Designing a minibinder against a response regulator receiver domain

The target is a response regulator receiver domain-containing protein from Pseudomonadaceae, and the sequence shown may be just one domain of it. The binding site combines a largely hydrophobic helix face with a neighbouring strand, bordered by charged side chains.

Target sequence: MNKILLIDDDEDILVELQESMMLLGFVCRCASNAKLALIELDRNPDIALIISDLRMPDQSGLRLLQILNERYTEGHRIPIIITSGHADMDDVITLFRNGAADFLPKPIHYEHLVEQLKRFFPEHQMG

Starting binder, 75 residues: PSKAERLRELLEKYINTNLREEMLEEVKELIGDKISEEELEEYVEVVFDVRKNGPSEIAKKILIEAIVAKFRQAQ

Folding the sequences together gives this model.
Amino acid sequence: MNKILLIDDDEDILVELQESMMLLGFVCRCASNAKLALIELDRNPDIALIISDLRMPDQSGLRLLQILNERYTEGHRIPIIITSGHADMDDVITLFRNGAADFLPKPIHYEHLVEQLKRFFPEHQMG
Amino acid sequence: PSKAERLRELLEKYINTNLREEMLEEVKELIGDKISEEELEEYVEVVFDVRKNGPSEIAKKILIEAIVAKFRQAQ
């Protein structure tokens, strides 16, 4: 039931994150841009967490947050964690104001990823 | 200590609490003459929006630094 959507235009990051998620027992879908991410969400209603890069070639993670806020009601919102290597301070405030569930600076360390997954999936047995 | 540094201390004091009115009152006393009431409420709202989602300690630190930086820039 609990799929995770990984969004990043860097294929090496996607592969690395997907491998980490598989080791932790999660099924993942991957998207290289926001347009493909929305298609994955339409095709996979069991996606329960989104981890998205802030900077994507077609639309920002902020715009994705806004689209999903309009799509889902408060009780059915999929949590979105934003990742970025070069976050602007104004972006951070705006992301949280738009309902970002958390912010993870790159490089994403495995132990921080495990911590986040435990917060969102406390009943899941890791590994 | 500057008002920006005292603002940081207030944000650190309240970010793990449910004390919205107390935070608003202290932030208003500290910087209410330096920013609009709309901006003041925005800072308080973003702190409590973040807490609603249960963010990491790293994210809390980054948010506090972002608010302090925005305040310094507005001076």

Nothing here has been assayed: all structures and effects on binding are a model's predictions.

Target residues are always labelled as such, and all others belong to the binder. In the starting design, V46 and V50 of helix 3 and L63 of helix 4 surround target F96, while I62, A66 and I67 extend the interface across target M89, V92, I93, F103 and P105. E45 forms a salt bridge with target R97. In the loop between the two helices, G54 hydrogen-bonds to target R119, and S56 to target D102. Each trial modifies the best design so far, called the parent, and is compared with it.

1. Q: Predict the consequence of I62W+I67M for target engagement. A: Weaker engagement is predicted, and the parent stays. In helix 4, I62 rests against target V92, F103 and P105, and I67 against target I93. The variant cannot be placed on the target with confidence. Tryptophan may be too bulky, or flexible methionine may fit less snugly, but the two effects cannot be separated.

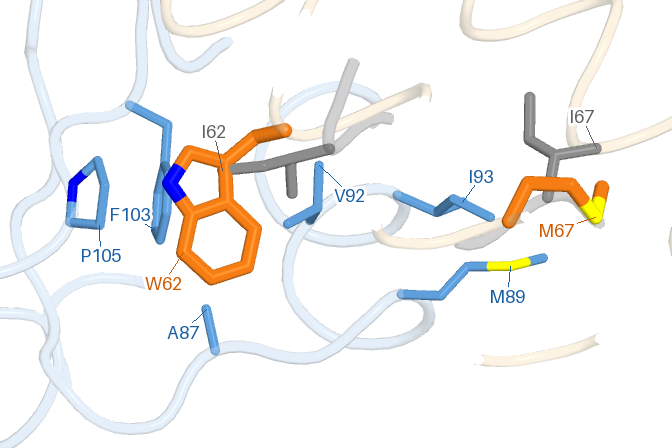
I62W+I67M, with old side chains in gray, new ones in orange and target residues, including V92, I93, F103 and P105, in blue. Here and below, any dashes link polar atoms that lie close in one sampled model; the text follows the consensus of the predictions, so the two can differ.

2. Q: Does L10I confer improved recognition of the target? A: No; predicted recognition is about the same, and the substitution is not kept. Position 10 lies in helix 1, where neither leucine nor its isomer makes lasting contact with the target.

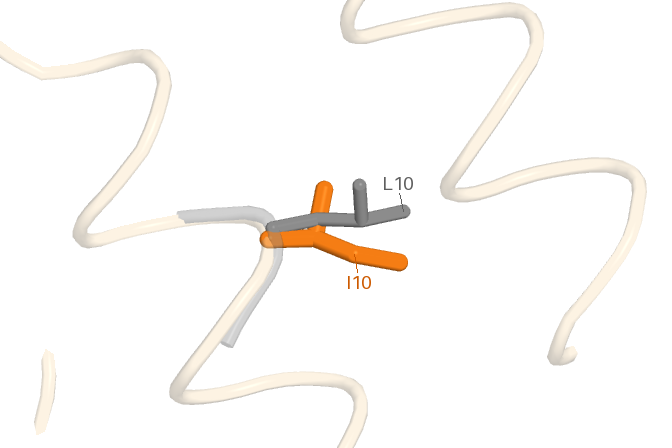
L10I, with no target residue near enough to draw.

3. Q: Does A59G make the binder bind the target better? A: Yes, predicted binding goes up, and this variant becomes the parent. Alanine and glycine at this helix 4 position both only graze target F96, D102 and F103, and N53 loses its hydrogen bond to the backbone of target A100. The contacts do not explain the gain, though removing a methyl group might ease a close approach.

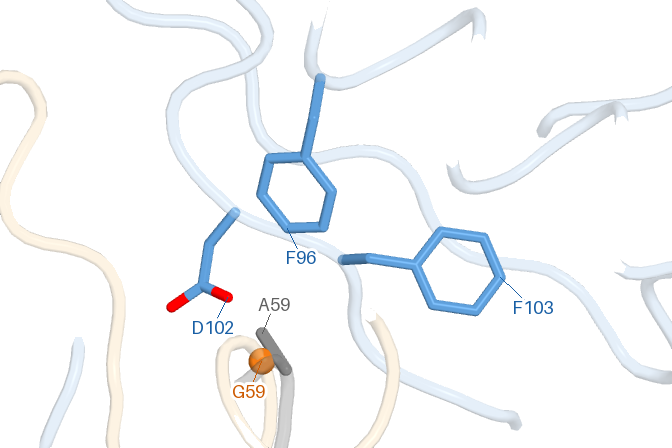
A59G beside target F96, D102 and F103.

4. Q: Predict the consequence of Q73E for target engagement. A: Little change in engagement is predicted, so the parent stays. Q73 in helix 4 has no stable target contact, whereas glutamate brings a negative charge near target D90. Any repulsion appears to cost little, perhaps because water screens it.

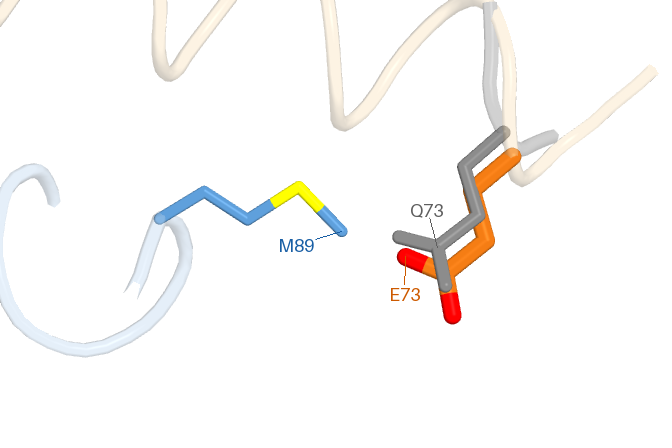
Q73E with target M89.

5. Q: Does V50L+G59E confer improved recognition of the target? A: No, predicted recognition worsens greatly, and both substitutions are dropped. In the parent, V50 in helix 3 leans on target F96, and G59 skims target F96, D102 and F103. No reliable bound arrangement emerges for the variant. Glutamate could crowd this spot and repel target D102, and the longer leucine could also disturb the fit.

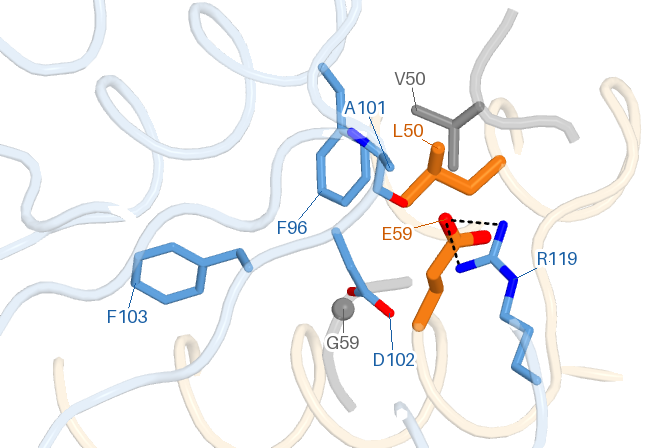
V50L+G59E among target F96, A101, D102, F103 and R119.

6. Q: Does I31V make the binder bind the target better? A: No, modelled binding stays about the same, and the parent is retained. Neither side chain at this helix 2 position engages the target consistently. Elsewhere, E42 and V46 pick up contact with target I93, without evident benefit.

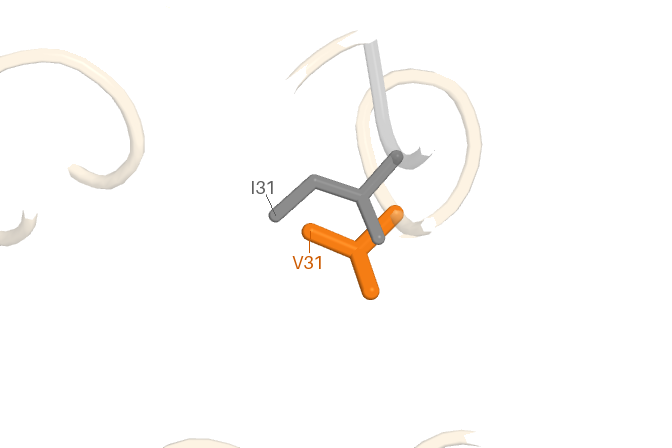
I31V, with no target residue close enough to show.

7. Q: Predict the consequence of V46S for target engagement. A: Engagement is expected to be essentially unchanged, and V46 stays. Serine lies against target R97 from helix 3, as valine does. E42 gains contact with target I93 as A66 loses it, E45 settles against target R97, and N53 regains its hydrogen bond to target A100. Position 46 seems to tolerate a small polar residue, possibly because its neighbours adjust.

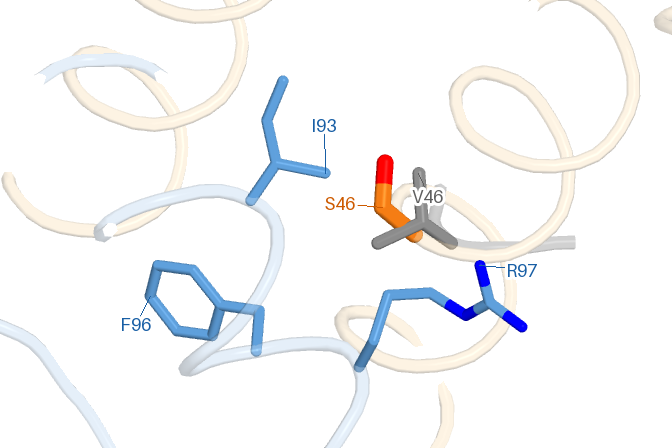
V46S near target I93, F96 and R97.

8. Q: Does L63Q confer improved recognition of the target? A: No, computed recognition is far worse, and L63 stays. This helix 4 leucine nestles against target I93 and F96, and the glutamine variant has no dependable binding position. Since nothing else is changed, the loss traces to position 63. The likely reason is the cost of burying a polar amide against side chains that cannot satisfy its hydrogen bonds.

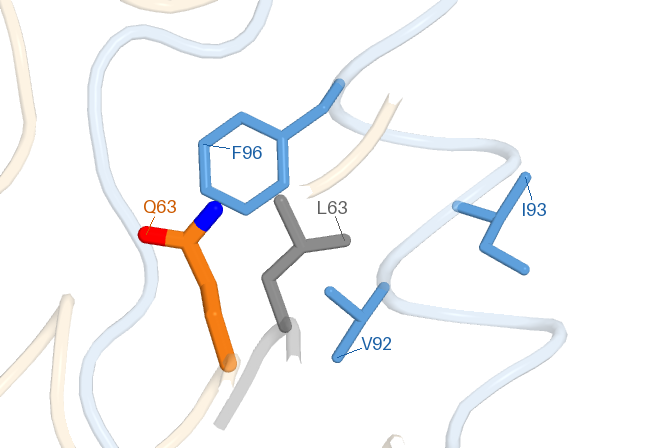
L63Q facing target V92, I93 and F96.

9. Q: Does N53F+A66Y make the binder bind the target better? A: No, it is predicted to bind much worse, and the parent stays. N53 in helix 3 only brushes target G99, A100 and R119, while A66 in helix 4 fits against target M89, V92 and I93. The variant's placement is too uncertain to read contacts from. Tyrosine may overfill the space that alanine occupies, but the phenylalanine could share the blame.

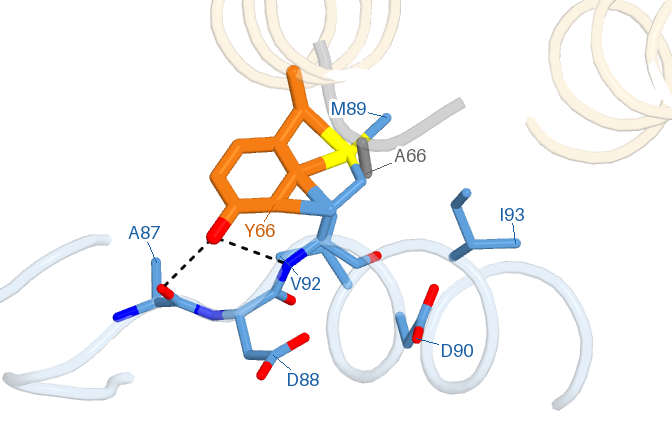
A66Y with target residues including M89, D90, V92 and I93.

10. Q: Predict the consequence of I31V+P55V for target engagement. A: Stronger engagement is predicted, and both substitutions enter the parent. In the loop, P55 makes only glancing contact with target F96, A101, D102 and R119, whereas valine sits against target F96 and D102. Position 31 still lacks stable target contact, and I31V alone is neutral in trial 6, which points to P55V. Its compact branched side chain probably covers the target's aromatic ring better, and losing proline's backbone constraint may help.

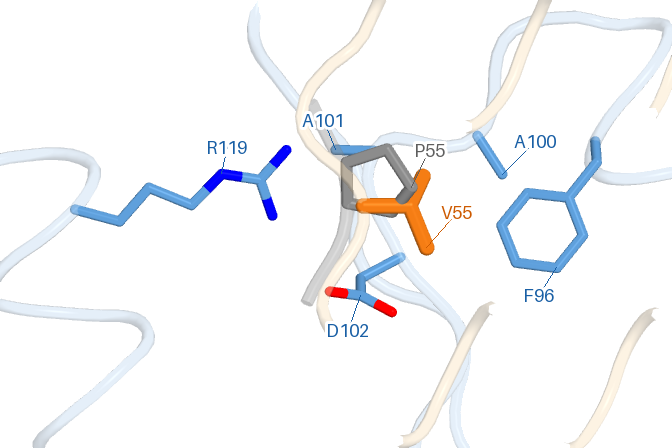
P55V beside target F96, A100, A101, D102 and R119.

11. Q: Does R51E+V55M confer improved recognition of the target? A: No, predicted recognition worsens, and neither substitution is kept. Position 51 in helix 3 has no persistent target contact either way. Methionine keeps valine's partners and also reaches target F103. S56 gains a hydrogen bond to target Q116 and I62 meets target L104, but V46 leaves target R97, and L63 moves from target I93 to target V92. The longer side chain may nudge the interface out of register, although the charge reversal could also matter.

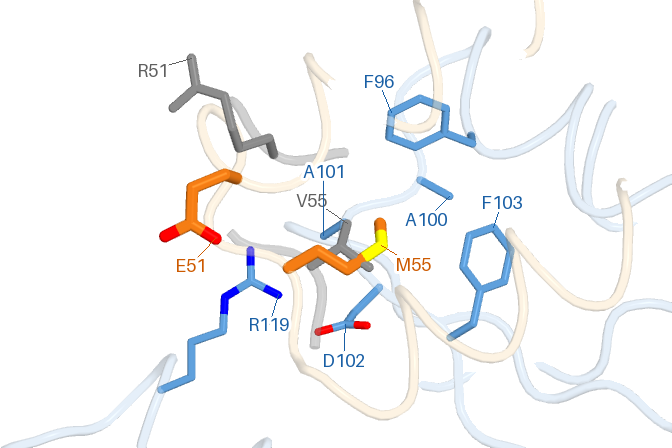
R51E+V55M with target residues including F96, D102, F103 and R119.

12. Q: Does G54E+A69M make the binder bind the target better? A: No, computed binding stays about the same, so the parent stands. Loop position 54 hydrogen-bonds to target R119 through its backbone, which glutamate also supplies. In helix 4, methionine touches target M89 as A69 does, and E65 joins in. The larger side chains seem to be accommodated without net gain.

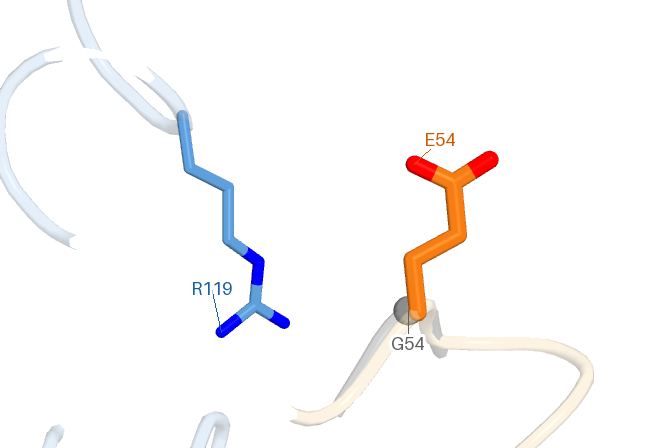
G54E next to target R119.

13. Q: Predict the consequence of L63Y+K70F for target engagement. A: Much weaker engagement is predicted, and the pair is discarded. Both helix 4 positions keep their partners: target I93 and F96 for position 63, and target I93 for position 70. The contacts therefore do not explain the loss. Tyrosine's bulk and hydroxyl may suit the leucine site poorly, in keeping with trial 8, but K70F may contribute.

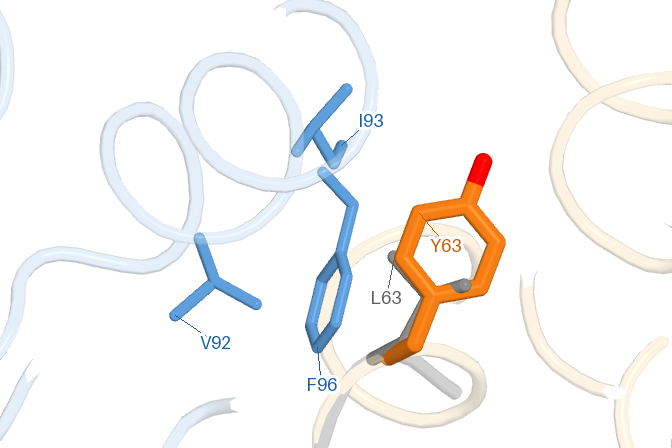
L63Y facing target V92, I93 and F96.

14. Q: Does V55H+F71Y confer improved recognition of the target? A: No, modelled recognition worsens sharply, and the parent stays. Histidine retains contact with target F96 and D102, adds target A101, and hydrogen-bonds to the backbone of target A100 and A101. Position 71 in helix 4 has no lasting target contact before or after, while target M89 loses A69 and gains I62. The new hydrogen bonds may not repay the cost of burying a larger polar ring, though F71Y cannot be ruled out.

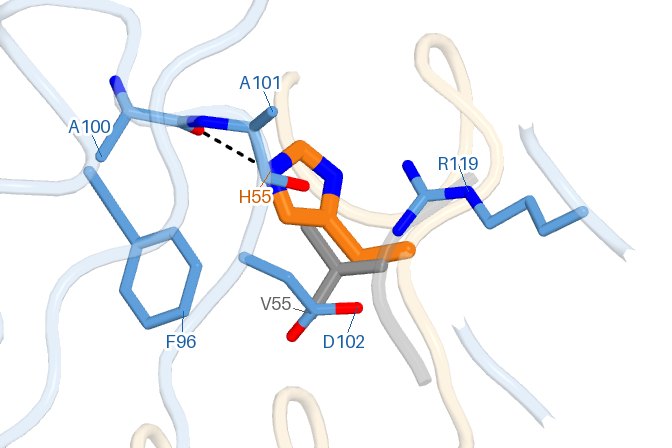
V55H among target F96, A100, A101, D102 and R119.

15. Q: Does L24K+I58L make the binder bind the target better? A: Yes, predicted binding goes up, and both substitutions are carried forward. In helix 4, I58 touches target P105 and H112, while leucine keeps only target H112. Position 24 in helix 2 makes no consistent target contact in either form. The contacts leave the gain unexplained: leucine's shape might fit better, or lysine might benefit the binder's own surface, and neither is tested alone.

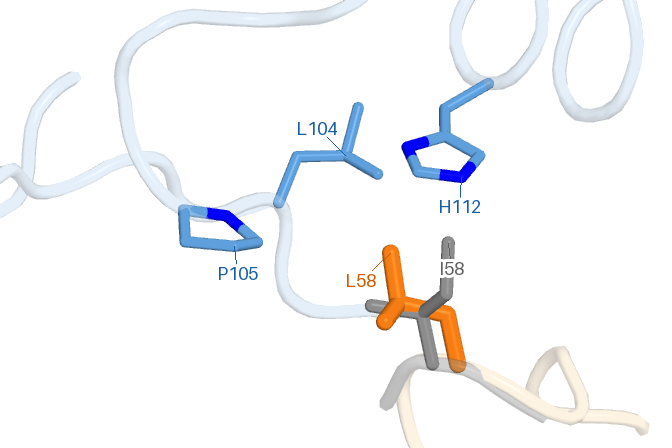
I58L near target L104, P105 and H112.

16. Q: Predict the consequence of E45Y+D49E for target engagement. A: No real change in engagement is predicted, and the parent is kept. E45 and D49 in helix 3 both form salt bridges with target R97. In the variant these are gone: tyrosine lies against that arginine, and E49 only skims target F96 and G99. An aromatic ring beside arginine may compensate, or the salt bridges may contribute little.

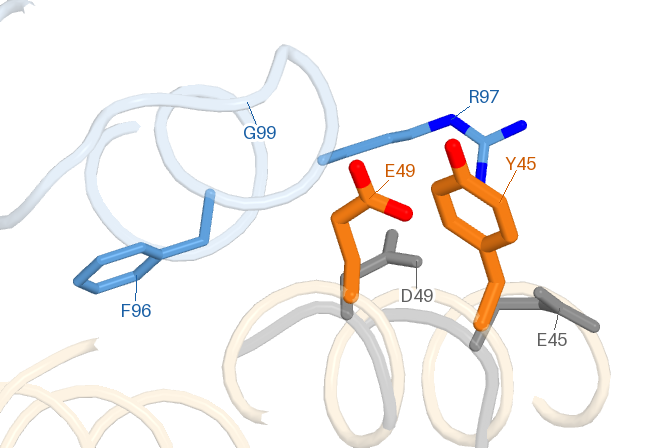
E45Y+D49E with target F96, R97 and G99.

17. Q: Does V55F confer improved recognition of the target? A: No, predicted recognition is far worse, and V55 stays. Valine rests on target F96 in this parent, while phenylalanine also reaches target A101, D102 and F103. D49 trades its salt bridge for contact with target F96, and L58 meets target P105, but V46 loses target R97 and L63 loses target I93. This lone substitution suggests that a large ring in the loop gains local contacts by displacing the flanking helices.

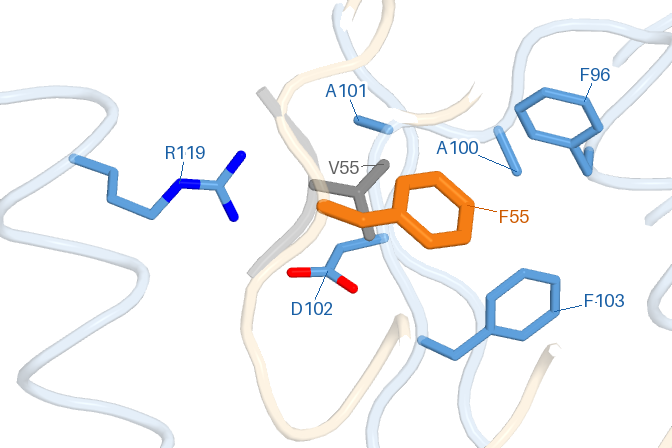
V55F with target residues including F96, A101, D102 and F103.

18. Q: Does E45D+V50Q make the binder bind the target better? A: No, it is expected to bind much worse, and both helix 3 substitutions are dropped. Aspartate keeps the salt bridge to target R97 but loses glutamate's packing against it, and the D49 bridge disappears. Glutamine hardly meets target F96, which valine covers, while A66 gains contact with target I93. Lost hydrophobic cover is a plausible cause, though shortening residue 45 may add to it.

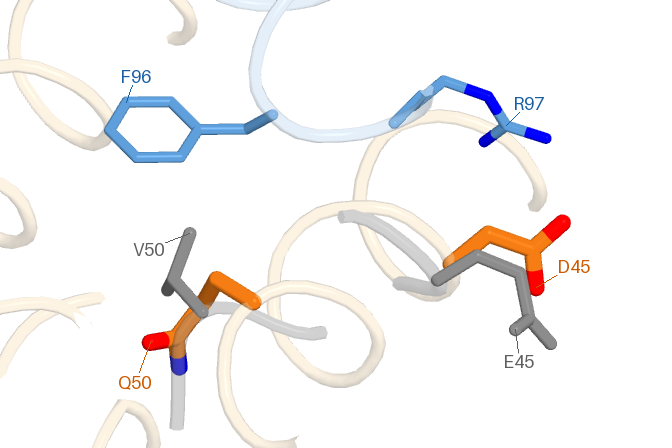
E45D+V50Q beside target F96 and R97.

19. Q: Predict the consequence of V55P+G59A for target engagement. A: Far weaker engagement is predicted, and the parent stays. Both positions return to their starting residues. Proline touches target F96 as valine does, and alanine now presses against the ring that glycine only grazes. V46 loses target F96 and R97, and D49 loses its salt bridge, although E42 gains one with target R97 and A66 meets target I93. The result agrees with trials 3 and 10 and suggests a tight fit here, without showing which reversal costs more.

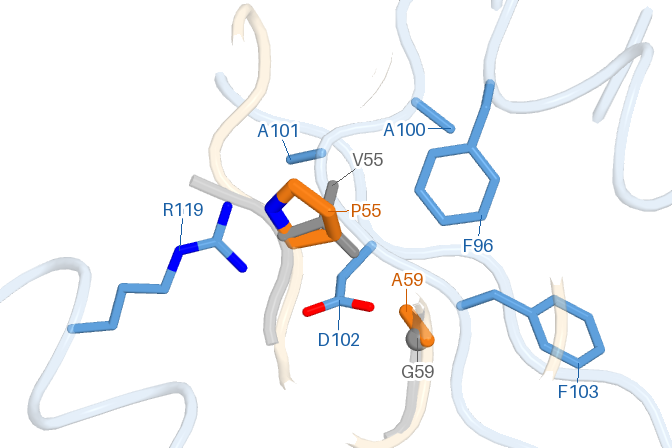
V55P+G59A with target residues including F96, D102, F103 and R119.

The best design overall comes from trial 15 and carries L24K+I31V+P55V+I58L+A59G. It is predicted to bind far better than the starting design, and its interface is modelled with confidence.

Final binder: PSKAERLRELLEKYINTNLREEMKEEVKELVGDKISEEELEEYVEVVFDVRKNGVSELGKKILIEAIVAKFRQAQ

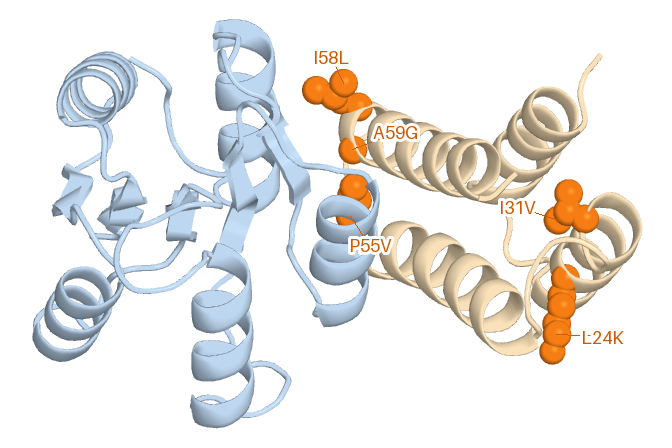
The whole final complex, with the target in pale blue, the binder in pale orange and side chains that differ from the start as orange spheres.

The predictions favor a close hydrophobic fit around target F96 and I93, supplied chiefly by V46, V50, V55 and L63. I62, A66, I67 and A69 continue it along a surface that includes target M89, V92, F103 and P105. The clearest preferences are for leucine at binder position 63, compact valine at 55 and glycine at 59. Leucine at 58, against target H112, is supported only in combination with L24K.

Around this core, the favored design hydrogen-bonds to target D102 through S56 and to target R119 through the backbones of N53 and G54. E45 and D49 pair with target R97, and K70 with target D90. Parts of this rim look tolerant, since V46S, E45Y+D49E and G54E+A69M leave predicted binding about the same.

The predictions argue against a polar residue at binder position 63 and a bulky one at 55. On the weaker evidence of paired substitutions, they also discourage enlarging positions 50, 59, 62 and 66 or making 50 polar. They favor side chains that fit the available space over larger ones that simply touch more of the target.